# Designing a nanobody against a bacterial CBS domain protein

The target is a bacterial CBS domain-containing protein, or possibly one domain of it. The site is made mostly of loops, with some strand and helix, and mixes acidic and hydrophobic side chains.

Target sequence: MADPYRKESIMLTVSQLLTNKRTWNEGDFGSNRIERLHTISQACTTLDAARLMNEHRVGSLIVTDGFDDMCGIITERDILTRVIAEERSPIETPVSRVMTREVISCSSTTKLSAVRSMMKDKRIRHIPVIDDGSIVGIISIGDLNAANNADLSIEVKSMREYITQG

Starting nanobody: QVQLVESGGGLVQAGGSLRLSCAASGFTVSTYNMHWYRQAPGKEREWVAAIRSKNGETHYADSVKGRFTISRDNAKNTVYLQMNSLKPEDTAVYYCNVRLIDGGGIFTQYWGQGTQVTVSA

The predicted pose of the binder on its target:
Amino acid sequence: MADPYRKESIMLTVSQLLTNKRTWNEGDFGSNRIERLHTISQACTTLDAARLMNEHRVGSLIVTDGFDDMCGIITERDILTRVIAEERSPIETPVSRVMTREVISCSSTTKLSAVRSMMKDKRIRHIPVIDDGSIVGIISIGDLNAANNADLSIEVKSMREYITQG
Amino acid sequence: QVQLVESGGGLVQAGGSLRLSCAASGFTVSTYNMHWYRQAPGKEREWVAAIRSKNGETHYADSVKGRFTISRDNAKNTVYLQMNSLKPEDTAVYYCNVRLIDGGGIFTQYWGQGTQVTVSA
Repeated sequence: MADPYRKESIMLTVSQLLTNKRTWNEGDFGSNRIERLHTISQACTTLDAARLMNEHRVGSLIVTDGFDDMCGIITERDILTRVIAEERSPIETPVSRVMTREVISCSSTTKLSAVRSMMKDKRIRHIPVIDDGSIVGIISIGDLNAANNADLSIEVKSMREYITQG
Repeated sequence: QVQLVESGGGLVQAGGSLRLSCAASGFTVSTYNMHWYRQAPGKEREWVAAIRSKNGETHYADSVKGRFTISRDNAKNTVYLQMNSLKPEDTAVYYCNVRLIDGGGIFTQYWGQGTQVTVSA
């Protein structure tokens, strides 16, 4: 019989978080959130990138090549510093020329504790999840916080059951 | 350390064929999606073909569909690009590419030095 003080796993992986996030969106009452990756082809213009960021109210886009493999990320700061400040034409400057190619990322097997440390150490709020060069998701600080809250709720419930039985 | 070494380029007449090779070390080619790119003089580097690690599915740019074939030999840890019915517009330096997360958690693209393909009319 399971120990009522047994803690649900704290050492969750990114894979488990993404599975839980999908279940949460599909089974949560009053919520139909669908995870959306905001992407743009590296061949699109930086004007296209700015318009997509504005339309979706996001500060960054995952840049993809010919069949949706991530090849970089482009941010509002990249556009400001590498297009506007450099007096390049947004209509004529492709995303590939100004995107960030070295992107802090994790895999589906990465531990959530490691992801949390990466976000803290690099002061970033979103980390792409990449398996074998293919995008499989994105993790936000909000996702990590939501997963942590779920674990704490399980612990409180387990302790209540132990106290009332004994 | 990750290394990619392309070979097999050269001068060929229009309508001819070449087979490019990309010998990989520091990782297993079957574990990662592998790509070929090319860059013509004065042009941006453009994607040509890819082979997925999962299932071995292949994908091609429209400009090369039906003429180029990407493949891999896992025993030799090598990726190939068979180029048939070559046209002068295929003239470029061809690069092999892999993307993986390094030990520091940074998504990094690795490129070979490239191999020149020149197609004369």

All structures and outcomes here are computed predictions, not measurements. Numbering runs sequentially along each chain, without an antibody scheme. Substitutions are always in the nanobody, and each mutant is compared with the working design, the best so far.

## 1. Arg99→Tyr/Gly105→Asp

Q: In CDR3, Arg99 forms a salt bridge with the target's Asp65, and Gly105 pairs backbones with its Ser105. What do tyrosine and aspartate do here?

A: The mutant is predicted to bind much worse and has no reliable placement. A rigid ring may fit poorly at 99, or aspartate may disturb the backbone pairing.

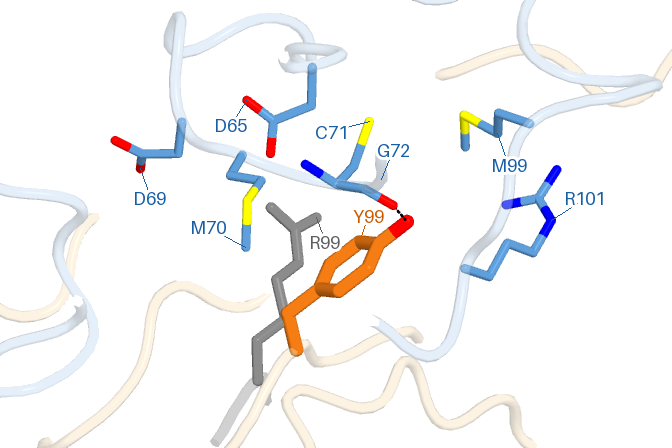
Arg99→Tyr near target Asp65, Met70 and Cys71, with the old side chain gray, the new one orange and target residues blue. The close-ups each come from a single predicted structure, whose polar contacts are dashed; only those that persist from model to model count as bonds in the text.

## 2. His35→Phe/Ile101→Val/Ile106→Phe

Q: His35 in CDR1 hydrogen-bonds to target Asp69. In CDR3, Ile101 meets target Ser105, Cys106 and Ile130, and Ile106 meets target Glu102 and Ile104. How does this hydrophobic trio of replacements fare?

A: Predicted binding falls sharply, leaving the pose uncertain. Phenylalanine cannot make histidine's hydrogen bond, which is one possible cause.

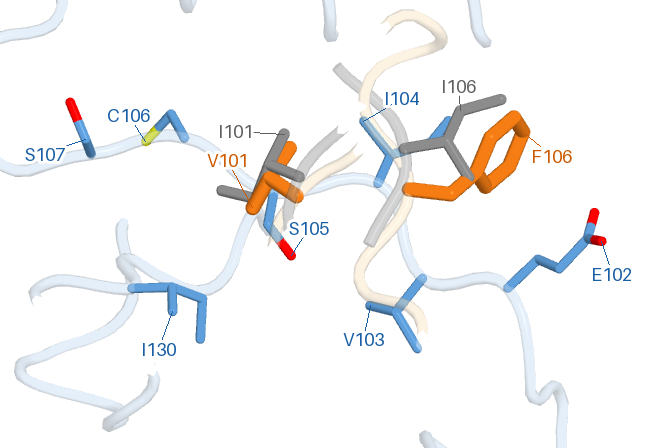
Ile106→Phe and Ile101→Val beside target Glu102, Ile104, Cys106 and Ile130.

## 3. Tyr32→Pro/Ile101→Gln/Phe107→Leu

Q: Tyr32 in CDR1 grazes target Asp132, while Ile101 and CDR3's Phe107 both touch target Ile130. Phe107 also meets target Met70, Cys71 and Val103, pairing backbones with the last. What follows from replacing all three?

A: The mutant is predicted to bind worse, with no dependable pose. Hydrophobic contact may be lost, or proline may distort CDR1.

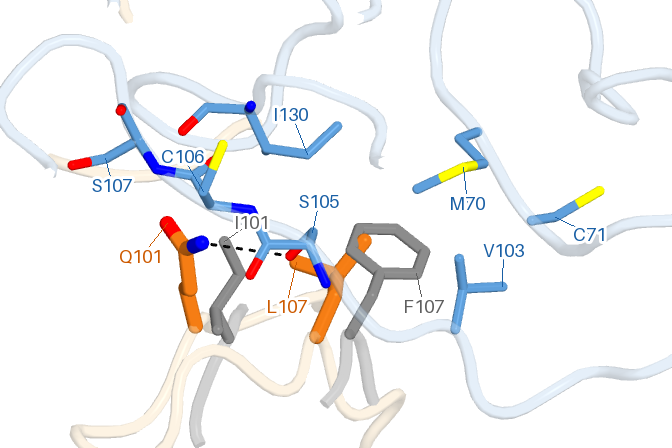
Phe107→Leu and Ile101→Gln near target Met70, Val103 and Ile130.

## 4. Asn33→Tyr/His59→Lys

Q: Asn33 in CDR1 hydrogen-bonds to target Asp69 and Ser134, and His59 in CDR2 rests against target Phe67. How do tyrosine and lysine compare?

A: They are predicted to bind much worse, and the complex is poorly defined. Tyrosine is probably too large to reproduce asparagine's bonds, though lysine may share the blame.

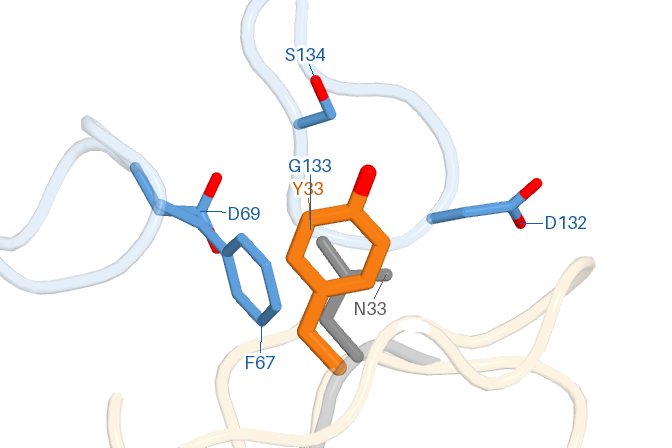
Asn33→Tyr near target Phe67, Asp69 and Ser134.

## 5. Ile106→Leu/Phe107→Ile

Q: Ile106 lies along target Glu102 and Ile104, and Phe107 sits against the hydrophobic patch around target Met70. What if both take different aliphatic side chains?

A: A large loss of binding is predicted, without a trustworthy pose. Isoleucine, branched close to the backbone, may not cover the patch as a flat ring does.

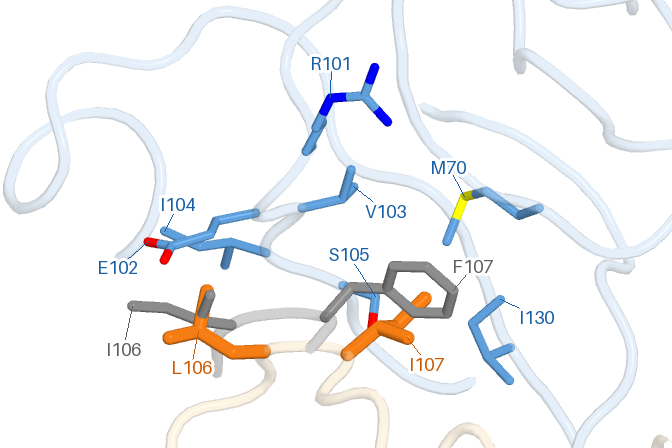
Phe107→Ile and Ile106→Leu beside target Met70, Val103, Ile104 and Ile130.

## 6. Asn33→Val/Gly105→Ser/Phe107→Val

Q: Asn33 bonds to target Asp69 and Ser134, while Gly105 and Phe107 pair with the target's backbone. What do these small replacements bring?

A: Much worse predicted binding, with no clear docking position. Valine lacks both asparagine's polar group and phenylalanine's reach, so several losses may combine.

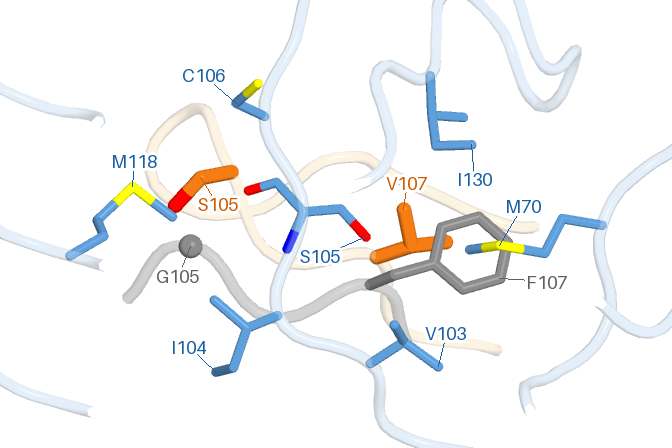
Phe107→Val and Gly105→Ser, overlaid on the working design's pose, near target Met70, Val103 and Ser105.

## 7. Ile101→Gln/Gln109→Asn

Q: Ile101 touches target Cys106 and Ile130, and Gln109 in CDR3 hydrogen-bonds to the backbone of target Cys71. What happens with a polar 101 and a shorter 109?

A: This pair is predicted to bind far worse, and its placement is unresolved. Glutamine may suit the hydrophobic neighbors poorly, and asparagine may fall short of the backbone.

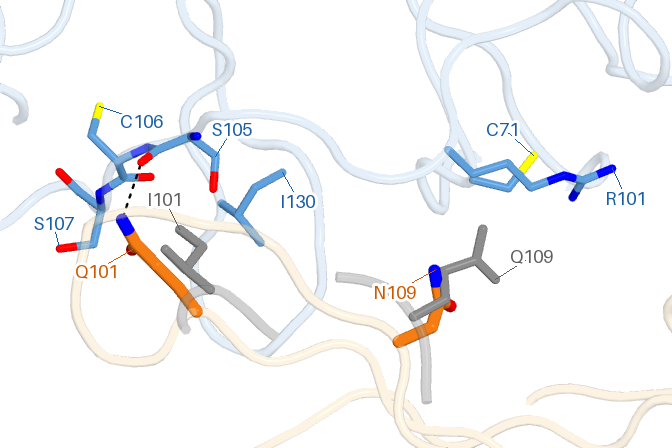
Ile101→Gln and Gln109→Asn near target Cys71, Cys106 and Ile130.

## 8. Ile106→Leu/Thr108→Arg

Q: Ile106 contacts target Glu102 and Ile104, whereas Thr108 in CDR3 has no lasting partner. What do leucine and arginine do?

A: The mutant is predicted to bind better and becomes the working design. Leu106 adds contact with target Val103, and Arg108 forms a salt bridge with target Glu102. That charge pairing plausibly helps, though neither substitution is tested alone. Leucine's presence here also points to Phe107→Ile as the problem in mutant 5.

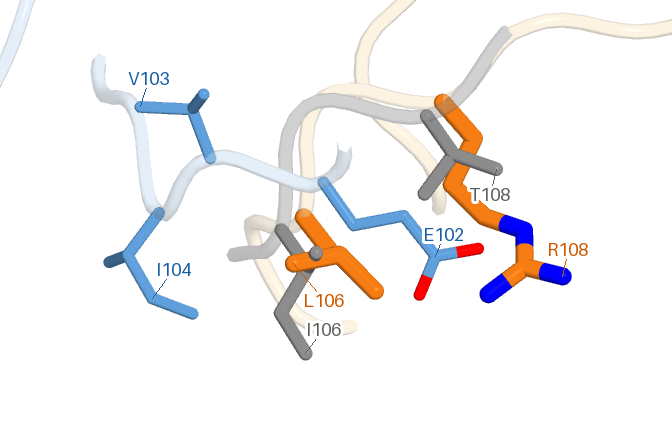
Ile106→Leu and Thr108→Arg beside target Glu102, Val103 and Ile104.

## 9. Phe107→Trp/Arg108→Thr

Q: Phe107 touches target Met70, Val103 and Ile130, and Arg108 pairs with target Glu102. What about a larger ring and a return to threonine?

A: Predicted binding is much worse, and no pose is convincing. Threonine cannot form the salt bridge, and tryptophan may crowd the patch.

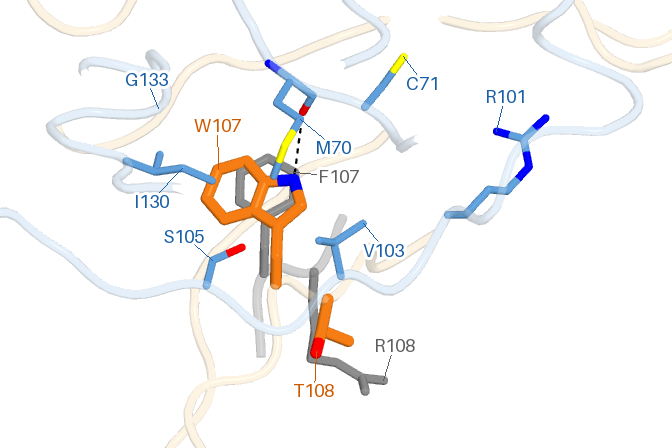
Phe107→Trp and Arg108→Thr, with target Met70, Val103 and Ile130.

## 10. Ile101→Leu/Gly103→Pro

Q: Ile101 meets target Ser105, Cys106 and Ile130, while Gly103 in CDR3 makes no consistent contact. How do leucine and proline fare?

A: They are predicted to bind better, and both carry forward. Leu101 keeps those partners and reaches target Ser107. Elsewhere, Thr31, Trp47 and Phe107 gain contact with target Asp132, Asp65 and Gly133, respectively. Pro103 stays clear of the target but may stiffen the loop.

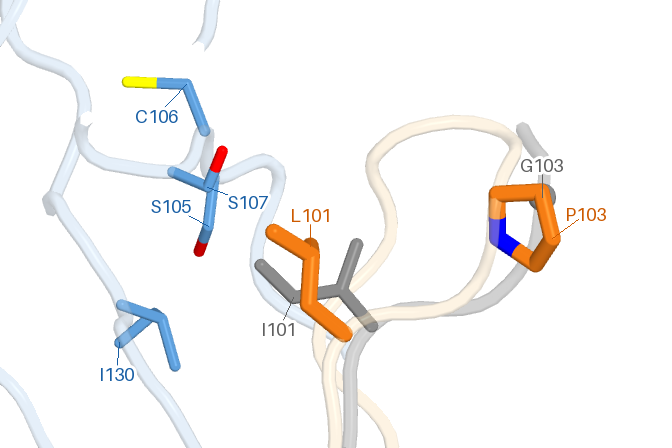
Ile101→Leu and Gly103→Pro near target Ser105, Cys106, Ser107 and Ile130.

## 11. Thr28→Ser/Asn55→Asp/Arg99→Gly

Q: Thr28 in CDR1 and Asn55 in CDR2 have no stable target contacts. Arg99 has its salt bridge to target Asp65 and bonds to the backbone of target Asp69 and Met70. What results from changing all three?

A: The mutant is predicted to bind much better and is the new working design. Ser28 and Asp55 remain off the interface, and Gly99 only brushes target Gly133. Gln109 gains contact with target Cys71, while Phe107 leaves target Gly133. These contacts do not explain the gain. Removing a bulky side chain may relieve crowding, which would also fit tyrosine's result at 99, but the credit cannot be assigned.

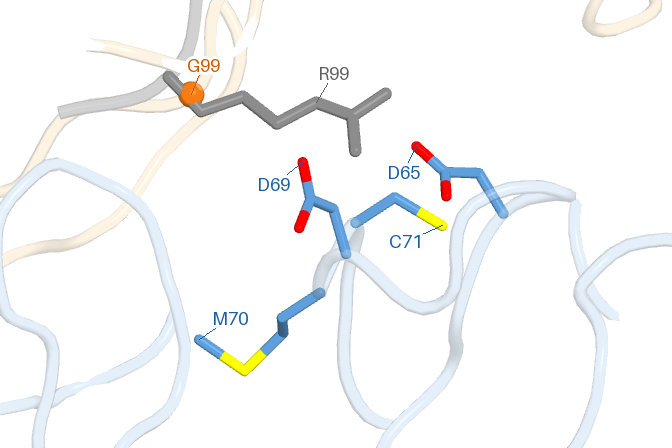
Arg99→Gly near target Asp65, Asp69, Met70 and Cys71.

## 12. Leu106→His/Phe107→Leu

Q: Leu106 lies against target Glu102 and Ile104, and Phe107 against target Met70 and Ile130. What if the ring moves one position earlier, as histidine?

A: A steep drop in binding is predicted, and the nanobody shifts. His106 bonds to the backbone of target Ser105 but loses Glu102. Leu107 keeps its backbone pairing and gains target Cys71 but loses Ile130. CDR1 lets go of target Asp132 and Ser134, and new contacts elsewhere apparently do not compensate.

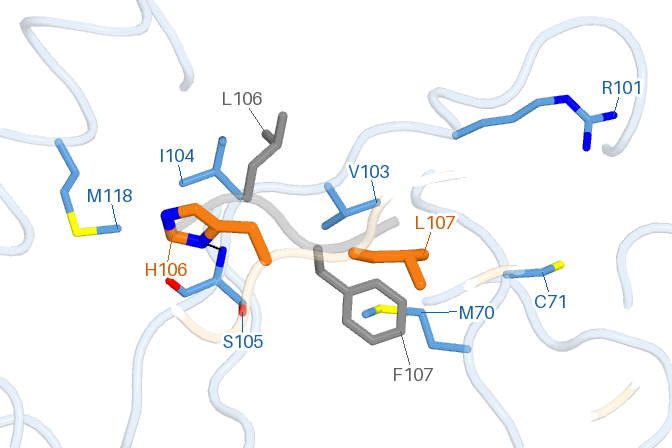
Phe107→Leu and Leu106→His beside target Met70, Val103, Ile104 and Ser105.

## 13. Tyr32→Arg/Phe107→Arg

Q: Tyr32 now leans on target Asp132, and Phe107 on target Met70 and Ile130. What do two arginines do?

A: They are predicted to bind far worse, leaving the placement in doubt. Arg32 could in principle pair with the aspartate, but a charge at 107 is probably costly on hydrophobic surface.

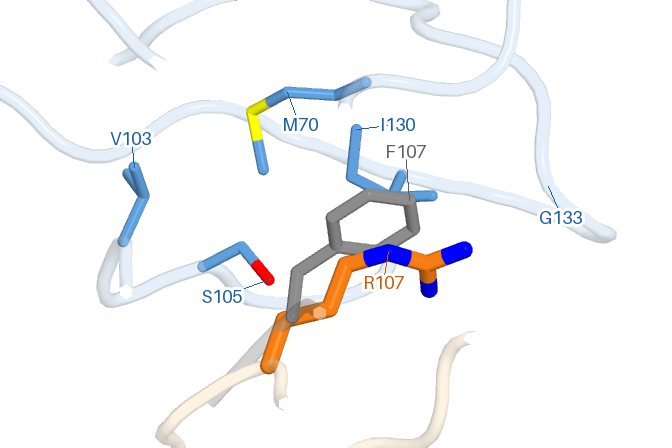
Phe107→Arg near target Met70, Val103 and Ile130.

## 14. Leu106→Ala/Phe107→Leu/Arg108→Phe

Q: These CDR3 residues contact target Ile104, Met70 and Glu102, respectively. How does rewriting the whole stretch turn out?

A: The prediction is for much worse binding, with no settled pose. Smaller side chains at 106 and 107 probably cover less surface, and Phe108 cannot form a salt bridge.

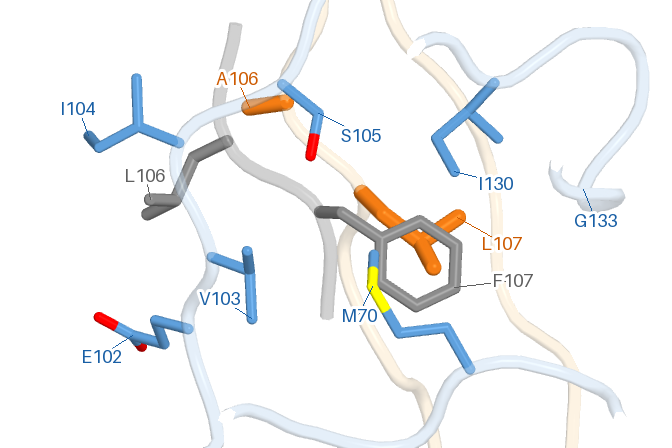
Phe107→Leu and Leu106→Ala, overlaid on the working design's pose, near target Met70, Ile104 and Ile130.

## 15. Ala50→Trp/His59→Leu

Q: Ala50 and His59 in CDR2 both touch target Phe67. What do more hydrophobic side chains bring?

A: The mutant is predicted to bind worse. Both keep that contact and Trp50 bonds to target Asp69, but His35 loses its contact with Phe67. The large ring may displace a well-placed neighbor.

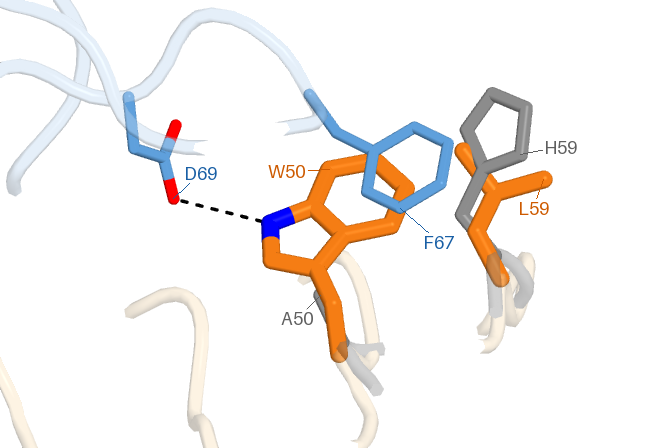
Ala50→Trp and His59→Leu beside target Phe67 and Asp69.

## 16. Asn33→Lys/Ala50→Met/Phe107→Trp

Q: Asn33 bonds to target Asp69 and Ser134, Ala50 touches target Phe67, and Phe107 meets target Met70 and Ile130. What if all three grow?

A: Predicted binding is far worse. Lys33 forms a salt bridge with target Asp69 but gives up Ser134. Met50 keeps target Phe67, and Trp107 adds side-chain contact with target Cys71 and Val103. However, His35 loses target Asp65 and Phe67, and Thr31 loses target Asp132. The extra bulk may push CDR1 out of place.

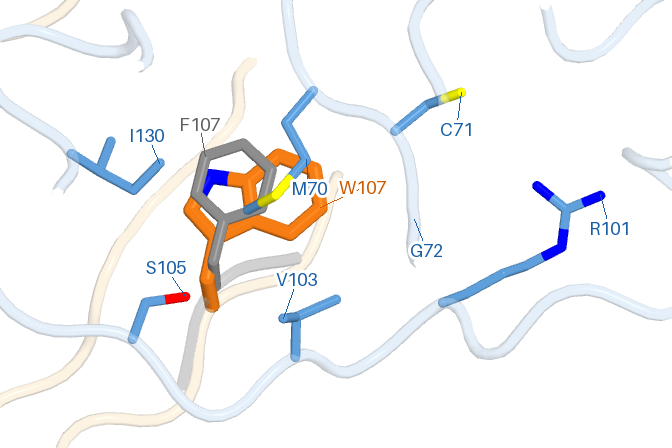
Phe107→Trp near target Met70, Cys71, Val103 and Ile130.

## 17. Asn33→Leu/His59→Ser/Leu101→Phe

Q: Asn33 bonds to target Asp69 and Ser134, His59 touches target Phe67, and Leu101 runs along target Ser105 to Ser107. How do these replacements fare?

A: They are predicted to bind much worse, and the pose is unreliable. Leucine cannot make asparagine's side-chain bonds, serine has less reach, and phenylalanine may be too large.

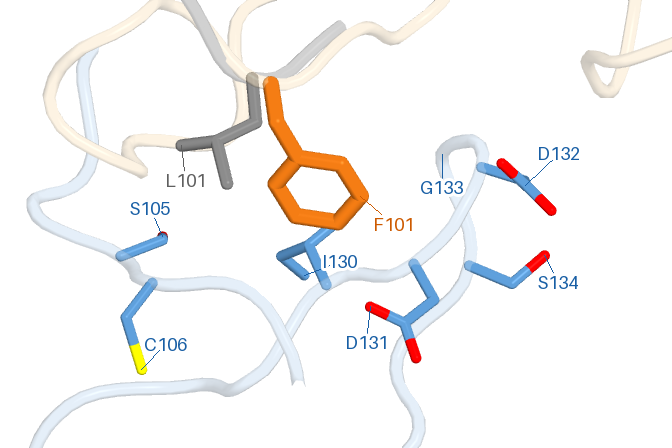
Leu101→Phe, overlaid on the working design's pose, near target Ser105, Cys106 and Ile130.

## What the target wants

The best design is mutant 11, which has a confidently modelled interface and is predicted to bind much better than the start. It carries Thr28→Ser/Asn55→Asp/Arg99→Gly/Ile101→Leu/Gly103→Pro/Ile106→Leu/Thr108→Arg.

Final sequence: QVQLVESGGGLVQAGGSLRLSCAASGFSVSTYNMHWYRQAPGKEREWVAAIRSKDGETHYADSVKGRFTISRDNAKNTVYLQMNSLKPEDTAVYYCNVGLLDPGGLFRQYWGQGTQVTVSA

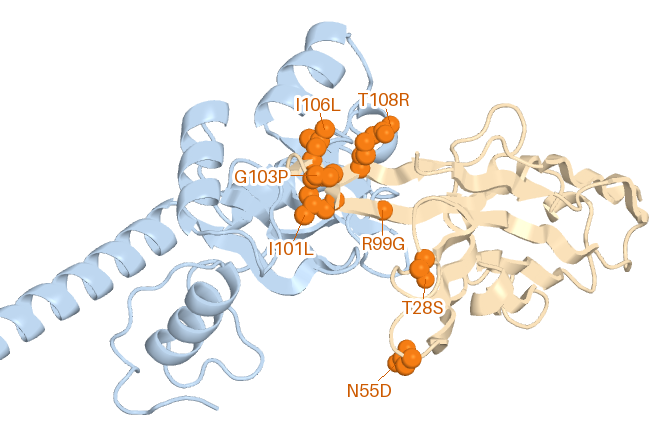
The final complex, with the target pale blue, the nanobody pale orange and side chains that differ from the start as orange spheres.

The predictions favor a CDR3 that pairs backbones with target Val103 and Ser105 through Phe107 and Gly105. They favor phenylalanine at 107 against target Met70 and Ile130, leucines at 101 and 106, arginine at 108 opposite target Glu102, and glutamine at 109 beside target Cys71. Glycine at 99 and proline at 103 complete the preferred loop.

Outside CDR3, they favor compact polar side chains, Asn33 and His35, facing target Asp69. Target Phe67 is surrounded by these two and by Trp47, Ala50, Arg52 and His59, while framework Glu44 pairs with target Arg97.

Because substitutions always come in groups, each preference is an inference. The predictions argue against replacing Phe107 or Asn33, enlarging Ala50, or putting glutamine at 101. They also caution against judging by salt bridges alone, since the design that gives one up at 99 is predicted to bind best.